Client: The site on my target, a DUF6922 domain-containing protein from Actinomycetota, mixes lysines and acidic residues with nonpolar patches. How does an antibody Fv satisfy both kinds of surface?

The target is: MKSDSIRAKAIGAGMVPKTIPAGLQPILWSKSIHNIDIKKDKIYIIHQVLSYGSMDDIRLLSRLYSRDEIISIFKNYPKRIYTRPVFLYLRDFLLKIGPVLDEKDYVKNIARPSK

My starting Fv is: VH: QVQLQQSGAELVKPGASVKLSCKASGYSFLGYDIYWVKQRPGQGLEWIGEITPYDGKTNFNEKFKSKATLTVDKSSSTAYMQLSSLTSEDSAVYYCTRMTLRSYWGQGTLVTVSA VL: DIQMTQSPASLSVSVGETVTITCRASENIGKLLAWYQQKQGKSPQLLVYAAEDLADGVPSRFSGSGSGTQYSLKINSLQSEDFGSYYCQHMDSNSITFGGGTKLEIK

In silico complex, binder last:
């Protein structure tokens, strides 16, 4: 009995489109996940998850984008939406980009003295 | 002020090599990649490659992998590009640049390859 | 590799006119696109970043738009200092690709 139509019906398994996990909707507040495109909205999704997501949310992000893609967007398309502790954690420990990436392009309210 | 100061024009013979320099000032040199771009007279812009000053990692346009060598000197905040086995096709202006959100370009170095 | 098809290759226009320059990418590039201006004899200068964000100091008569594979640079009420060459540019983690350029000339 030949190995059969079950494998043929799974022919799209390696081609299944990536979809945004519903668990990310609370931190993707500018758009419904039904209206988000993982290619068109890449800059938005990556920054929102890195800035506001839990570690579980960041793990979901890595299902959507490779590490190199995430690093490239973070380095080359900065957004000034981060707190300083989150930025430092991302730069130095999670993404390991190097200790000299300028926080002024990432940290909101950096021009205001806090203490 | 951010400045990328490039070395002066070069007149060289076919088959020779040339080493161009790009001295950065006014920003955290180690935090941003340096990109090299070729422009032949009256032509468009063509990416050669990039180098990450922090760890020396490079990435090249396949067309230039055997033509160009990229290095940095961290202590002098200077990036270098060596072009080897020069031909008339290598006659161009060469720019170094920091592209991303705050883009800065060197003034360009004219290389003329003439018998 | 991603290819960027820029059009038109050249334009001859008068001061005060509105100009639109387009770039088409061979695949969806997710707004990873910039626009540069190069005046004759000068280095390129960034105009628009991430498809639609104006760089610091760029006049508001410049605007970028687009998503997916289709992107445009619009110059409203063209000024004499706006003549020169314009390039779109895609950058991702692997490569950088420039459009072929658009030369904007005084009519």
């Amino acid at each position: 009995m030949k190995s059969d139509s079950i494998r043929a019906k799974a022919i799209g398994a390696g081609m299944v489109p990536k979809t945004i996990p519903a668990g990310l909707q609370p931190i993707l507040w500018s758009k419904s996940i039904h209206n988000i495109d993982i290619k068109k909205d890449k800059i938005y999704i990556i920054h929102q998850v890195l800035s506001y997501g839990s570690m579980d949310d960041i793990r979901l992000l890595s299902r959507l984008y490779s590490r190199d893609e995430i690093i490239s967007i973070f380095k080359n398309y900065p957004k000034r939406i981060y707190t300083r502790p989150v930025f430092l954690y991302l730069r130095d420990f999670l993404l390991k980009i190097g200790p000299v990436l300028d926080e002024k392009d990432y940290v909101k309210n950096i021009a205001r003295p806090s203490k | 002020q951010v400045q990328l100061q490039q070395s002066g024009a070069e007149l060289v013979k076919p088959g020779a090599s040339v080493k161009l320099s790009c001295k950065a000032s006014g920003y955290s040199f180690l935090g941003y990649d340096i990109y090299w771009v070729k422009q032949r007279p009256g032509q468009g812009l063509e990416w050669i490659g990039e180098i990450t000053p922090y760890d020396g990692k490079t990435n090249f346009n396949e067309k230039f992998k055997s033509k160009a060598t990229l290095t940095v000197d961290k202590s002098s905040s200077t990036a270098y590009m060596q072009l080897s086995s020069l031909t008339s096709e290598d006659s161009a202006v060469y720019y170094c640049t920091r592209m991303t959100l705050r883009s800065y370009w060197g003034q360009g170095t004219l290389v003329t390859v003439s018998a | 590799d991603i290819q960027m098809t820029q059009s038109p290759a050249s334009l001859s226009v008068s001061v005060g006119e509105t100009v639109t320059i387009t770039c088409r990418a061979s695949e969806n590039i997710g707004k990873l696109l910039a626009w540069y201006q190069q005046k004759q004899g000068k280095s390129p200068q960034l105009l628009v970043y991430a498809a639609e964000d104006l760089a610091d100091g760029v006049p508001s008569r410049f605007s970028g738009s687009g998503s997916g594979t289709q992107y445009s640079l619009k110059i409203n009420s063209l000024q004499s200092e706006d003549f020169g060459s314009y390039y779109c540019q895609h950058m991702d983690s692997n490569s950088i690709t420039f459009g072929g350029g658009t030369k904007l000339e005084i009519k």

Consultant: Take it swap by swap, comparing each step with the incumbent, the best design so far. All structures and binding effects here come from computation, not experiment. Numbering is sequential along each chain; binder residues are marked heavy or light, and the rest are the target's.

Client: What about phenylalanine in place of heavy Tyr54, which has no stable contact?

Consultant: That is predicted to be neutral. The ring rests on Pro99, and the hydroxyl seems dispensable.

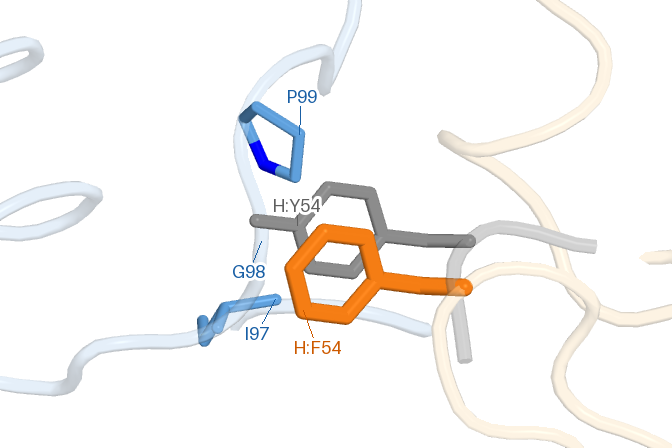
Phenylalanine in place of heavy Tyr54, with the old side chain gray, the new one orange, and target Ile97, Gly98 and Pro99 blue. Here and below, any dashes link polar atoms that lie close in one sampled model; the text goes by what most predictions agree on, which may be fewer bonds.

Client: Next, glutamate in place of heavy Ser28 and tryptophan in place of heavy Leu30, both grazing Val100, plus tryptophan in place of light Met91, which touches Asn76 and makes a backbone hydrogen bond with Tyr77?

Consultant: The trio is predicted to be strongly deleterious. No reliable complex emerges; two bulky rings may crowd the interface, but no swap is isolated.

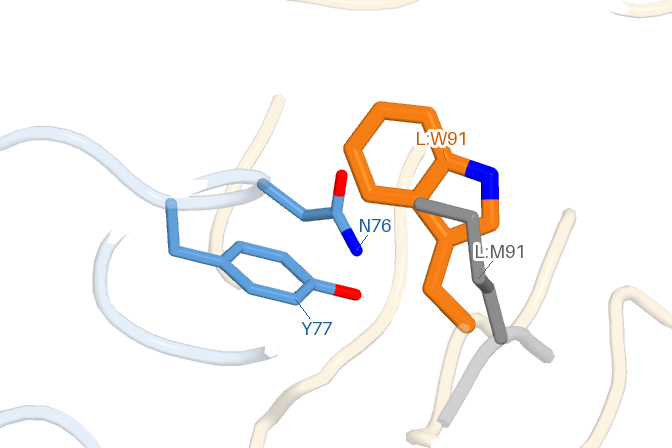
Tryptophan in place of light Met91, with target Asn76 and Tyr77.

Client: Serine in place of heavy Thr100, which lies against Asn76?

Consultant: Expect a neutral result. Serine only brushes Asn76, so the missing methyl probably contributes little.

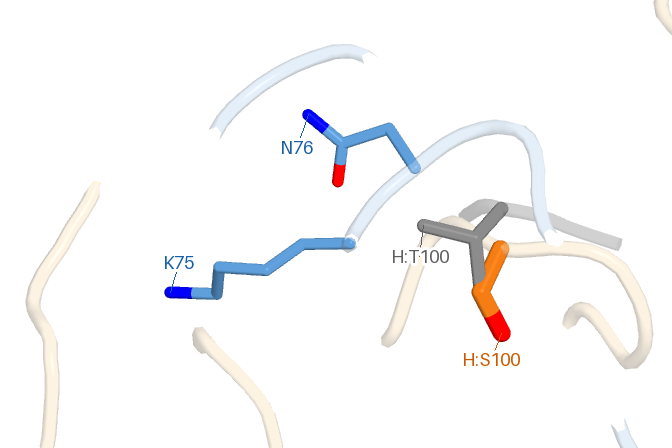
Serine in place of heavy Thr100, with target Lys75 and Asn76.

Client: Suppose we combine histidine in place of heavy Tyr32, which meets target Leu101, phenylalanine in place of heavy Tyr54, and leucine in place of light Ala50, which skims Ile43 and Tyr77.

Consultant: The prediction is strongly deleterious, with no credible binding arrangement. Phenylalanine was tolerated alone, so suspicion falls on the polar histidine or the larger leucine.

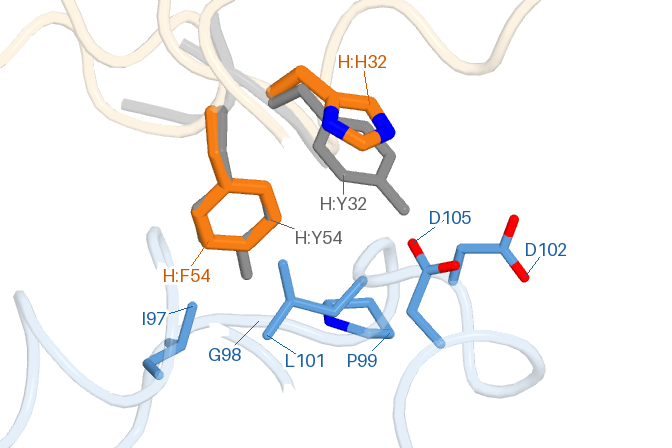
Histidine in place of heavy Tyr32 and phenylalanine in place of heavy Tyr54, with target Pro99 and Leu101.

Client: And proline in place of light Leu32, which sits against Ile43, Ile73 and Tyr77?

Consultant: On its own it is predicted to be strongly deleterious. The complex cannot be placed with confidence, perhaps because proline distorts the loop facing that patch.

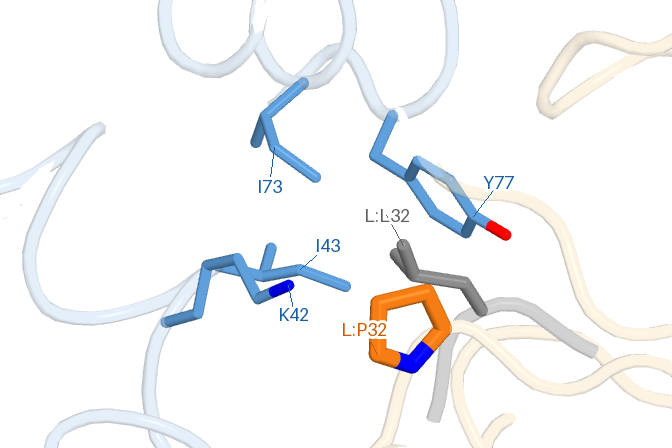
Proline in place of light Leu32, with target Ile43, Ile73 and Tyr77.

Client: Aspartate in place of light Ser93, which touches Asp68?

Consultant: It comes out neutral in the prediction. Aspartate contacts Asp68 and Glu69, and repulsion may cancel the added packing.

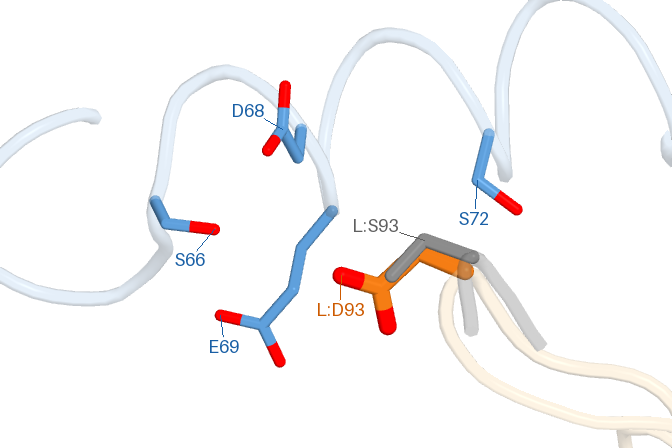
Aspartate in place of light Ser93, with target Asp68 and Glu69.

Client: Aspartate in place of light Asn28, which rests on Lys39 and Lys40?

Consultant: This is predicted to be beneficial and gives a new incumbent. Aspartate keeps the Lys39 contact and forms a salt bridge with Lys40, apparently outweighing repulsion from nearby Asp37.

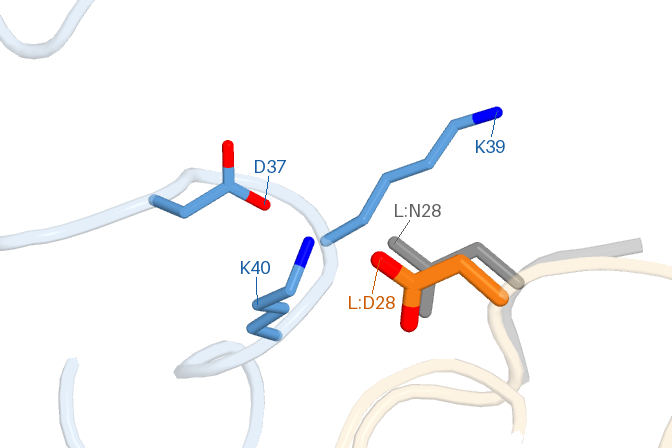
Aspartate in place of light Asn28, with target Asp37, Lys39 and Lys40.

Client: Now leucine in place of heavy Thr100, threonine in place of heavy Leu101, and phenylalanine in place of heavy Arg102? The first hydrogen-bonds to Asn76's backbone, the second touches Pro78 and Asp105, and the third pairs with Asp102 and Asp105 and touches Pro113.

Consultant: Together they are predicted to be strongly deleterious, leaving no dependable model. Losing arginine's salt bridges is a plausible cause, though the neighboring swaps could contribute.

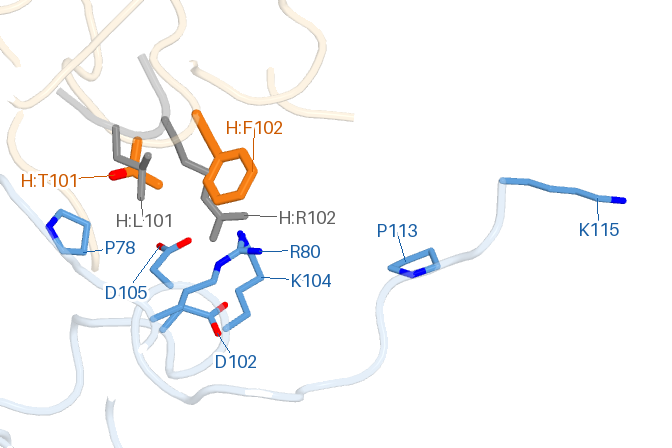
Phenylalanine in place of heavy Arg102 and threonine in place of heavy Leu101, with target Pro78, Asp102 and Asp105.

Client: Consider tryptophan in place of heavy Glu50, which has no lasting contact, alanine in place of heavy Leu101, on Pro78 and Asp105, and glutamate in place of light Leu32, on Ile43, Ile73 and Tyr77.

Consultant: The set is predicted to be beneficial, and all three carry forward. Glutamate keeps Ile73 and Tyr77 while bridging to Lys42, alanine retains only Pro78, and tryptophan finds no stable partner. The new charge pair may explain the gain, but credit cannot be divided.

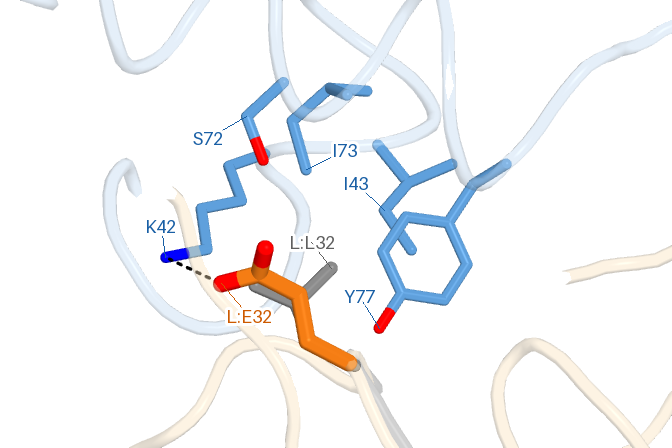
Glutamate in place of light Leu32, with target Lys42, Ile73 and Tyr77.

Client: What of leucine in place of heavy Tyr32, asparagine in place of heavy Arg102, and tyrosine in place of light Asp92? The old residues respectively engage target Leu101 and Asp102's backbone, pair with Asp105, and graze Ser72.

Consultant: A strongly deleterious effect is predicted, with no trustworthy complex. Removing an aromatic contact and a salt bridge together may be too much.

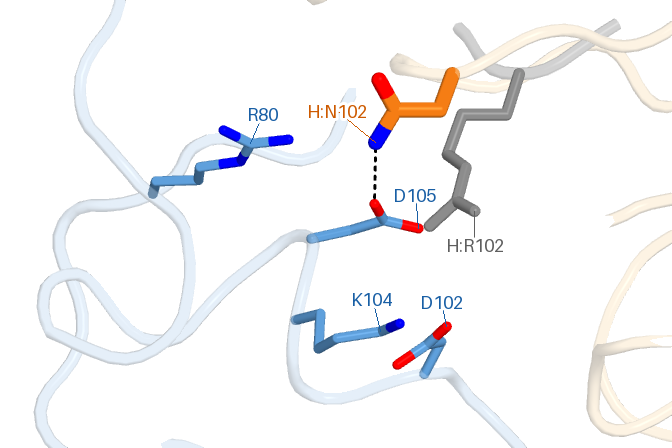
Asparagine in place of heavy Arg102, with target Asp102 and Asp105.

Client: Serine in place of heavy Thr100, on Asn76, aspartate in place of light Glu52, clear of the target, and arginine in place of light Met91, on Asn76 and Tyr77?

Consultant: These are predicted to be neutral. Serine lets go of Asn76, while arginine keeps methionine's contacts and hydrogen-bonds to Asn76's backbone, possibly an even trade. Aspartate stays clear.

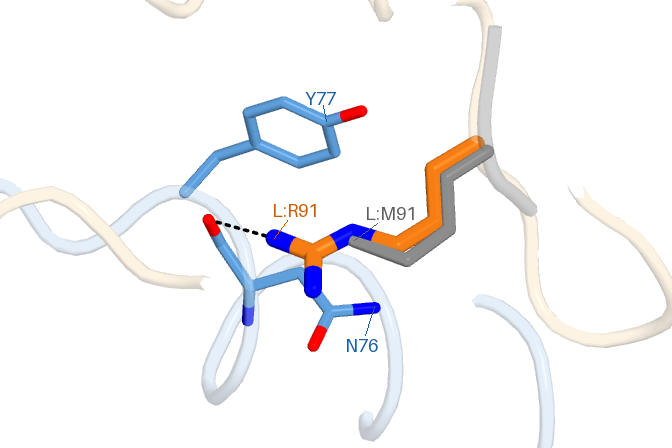
Arginine in place of light Met91, with target Asn76 and Tyr77.

Client: How about glutamine in place of heavy Asp33, methionine in place of heavy Tyr54, and asparagine in place of heavy Arg102? Their current partners are Lys75, Pro99 and Asp105.

Consultant: That step is predicted to be deleterious. Glutamine and methionine lose their partners, and asparagine offers Asp105 only a hydrogen bond. Two lost salt bridges probably outweigh a new one between light Asp56 and Arg80.

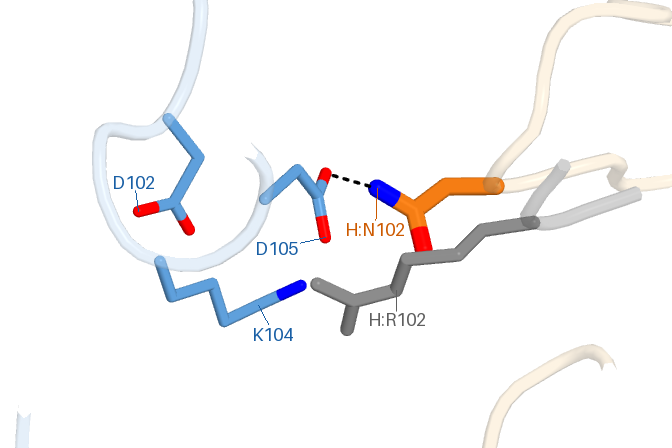
Asparagine in place of heavy Arg102, with target Asp102, Lys104 and Asp105.

Client: Just aspartate in place of light Glu52, which makes no regular contact?

Consultant: Neutral, by prediction. The shorter acid also misses the target, and heavy Thr100 slips off Asn76 at no evident cost.

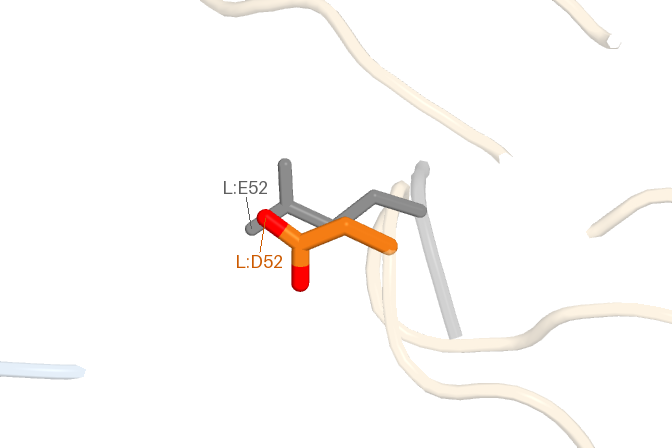
Aspartate in place of light Glu52, with no target residue near enough to draw.

Client: Threonine in place of heavy Ser28, grazing Val100, with serine in place of heavy Thr100, on Asn76, and arginine in place of light Met91, on Asn76 and Tyr77?

Consultant: The combination is predicted to be neutral. Threonine settles against Val100, serine loses Asn76, and arginine preserves methionine's contacts, so little seems to change overall.

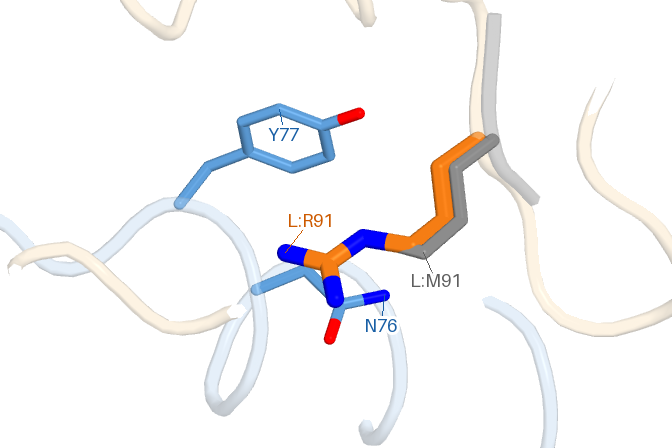
Arginine in place of light Met91, with target Asn76 and Tyr77.

Client: And threonine in place of heavy Ser28 alone, at the edge of Val100?

Consultant: It too is predicted to be neutral. The added methyl meets Val100, presumably too small a contact to matter.

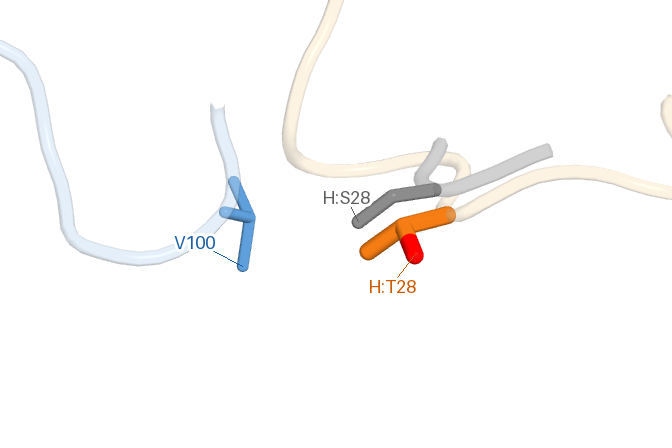
Threonine in place of heavy Ser28, with target Val100.

Client: Take serine in place of heavy Thr100, on Asn76, and arginine in place of light Met91, on Asn76 and Tyr77, adding proline in place of light Ser95, which has no settled contact.

Consultant: The predicted effect is beneficial, and all three join the incumbent. Serine brushes Asn76; arginine lies against Asn76 and Tyr77 without the backbone bond. Heavy Tyr54 reaches Gly98, light Glu32 hydrogen-bonds to Tyr77, and light Ala50 meets that ring, although heavy Tyr32 loses its bond to Asp102 and light Ser93 leaves Asp68. The other two swaps were neutral in earlier combinations, so proline, still off the target, may help by shaping the loop, but it is never tried alone.

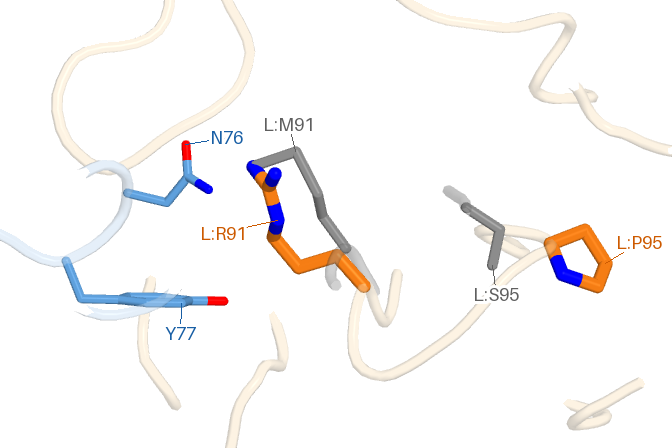
Arginine in place of light Met91 and proline in place of light Ser95, with target Asn76 and Tyr77.

Client: Arginine in place of heavy Thr52, which just reaches Lys75?

Consultant: That swap is predicted to be deleterious. It sets a positive charge beside Lys75; heavy Asp33 loses its salt bridge there, and heavy Tyr54 leaves Gly98 and Pro99. Repulsion likely unsettles this region.

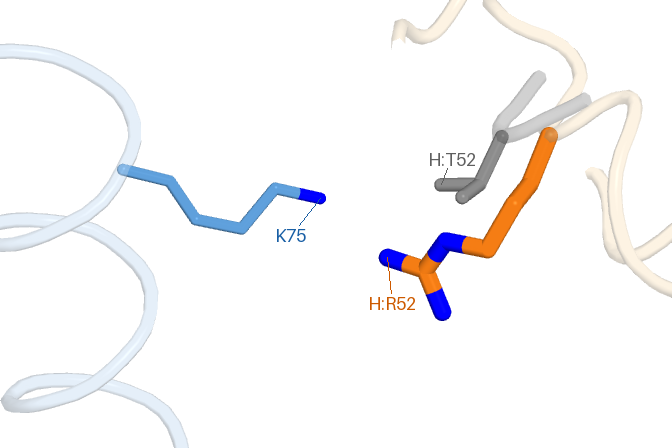
Arginine in place of heavy Thr52, with target Lys75.

Client: Tryptophan in place of heavy Tyr54, now lying on Gly98 and Pro99?

Consultant: The prediction is neutral. Tryptophan keeps both and adds Val100, suggesting that a smaller ring already suffices.

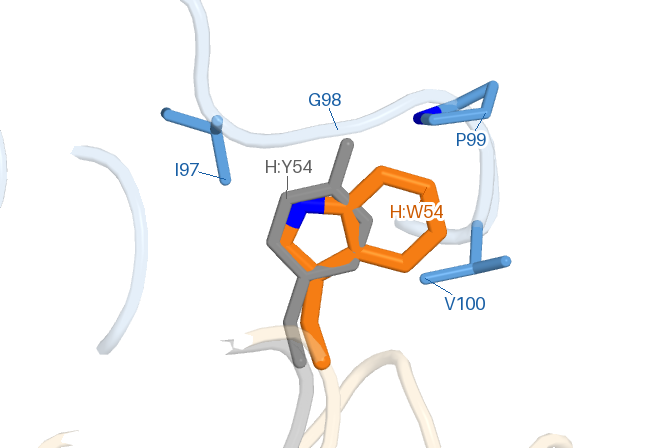
Tryptophan in place of heavy Tyr54, with target Gly98, Pro99 and Val100.

Client: Which design comes out best, and what does this target want?

Consultant: The incumbent, carrying light Asp28, Glu32, Arg91 and Pro95 with heavy Trp50, Ser100 and Ala101. It is predicted to be far better than the start, though its modelled interface is only moderately certain.

Its sequence is: VH: QVQLQQSGAELVKPGASVKLSCKASGYSFLGYDIYWVKQRPGQGLEWIGWITPYDGKTNFNEKFKSKATLTVDKSSSTAYMQLSSLTSEDSAVYYCTRMSARSYWGQGTLVTVSA VL: DIQMTQSPASLSVSVGETVTITCRASEDIGKELAWYQQKQGKSPQLLVYAAEDLADGVPSRFSGSGSGTQYSLKINSLQSEDFGSYYCQHRDSNPITFGGGTKLEIK

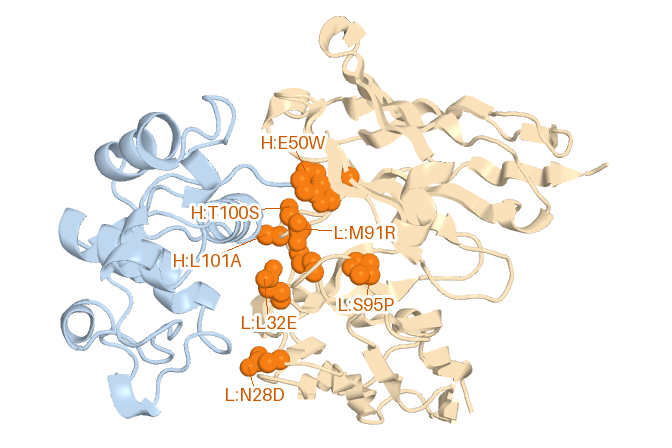
The whole final complex, with the target pale blue, the binder pale orange, and side chains that differ from the start as orange spheres.

Consultant: The predictions favor acids facing the lysines: light Asp28 at Lys40, the clearest single gain, light Glu32 at Lys42, and heavy Asp33 at Lys75. In the final model, light Asp92 also pairs with Lys39 and Lys42, and light Asp56 with Arg112. They favor keeping heavy Arg102 opposite Asp105, heavy Tyr32 against target Leu101, and an aromatic ring at heavy 54 over Pro99, though the evidence for needing these comes from combined swaps. Light 91 suits a long, flexible side chain along Asn76 and Tyr77, while small residues suffice at heavy 100 and 101. Avoid proline at light 32, arginine at heavy 52 beside Lys75, and giving up several established contacts at once.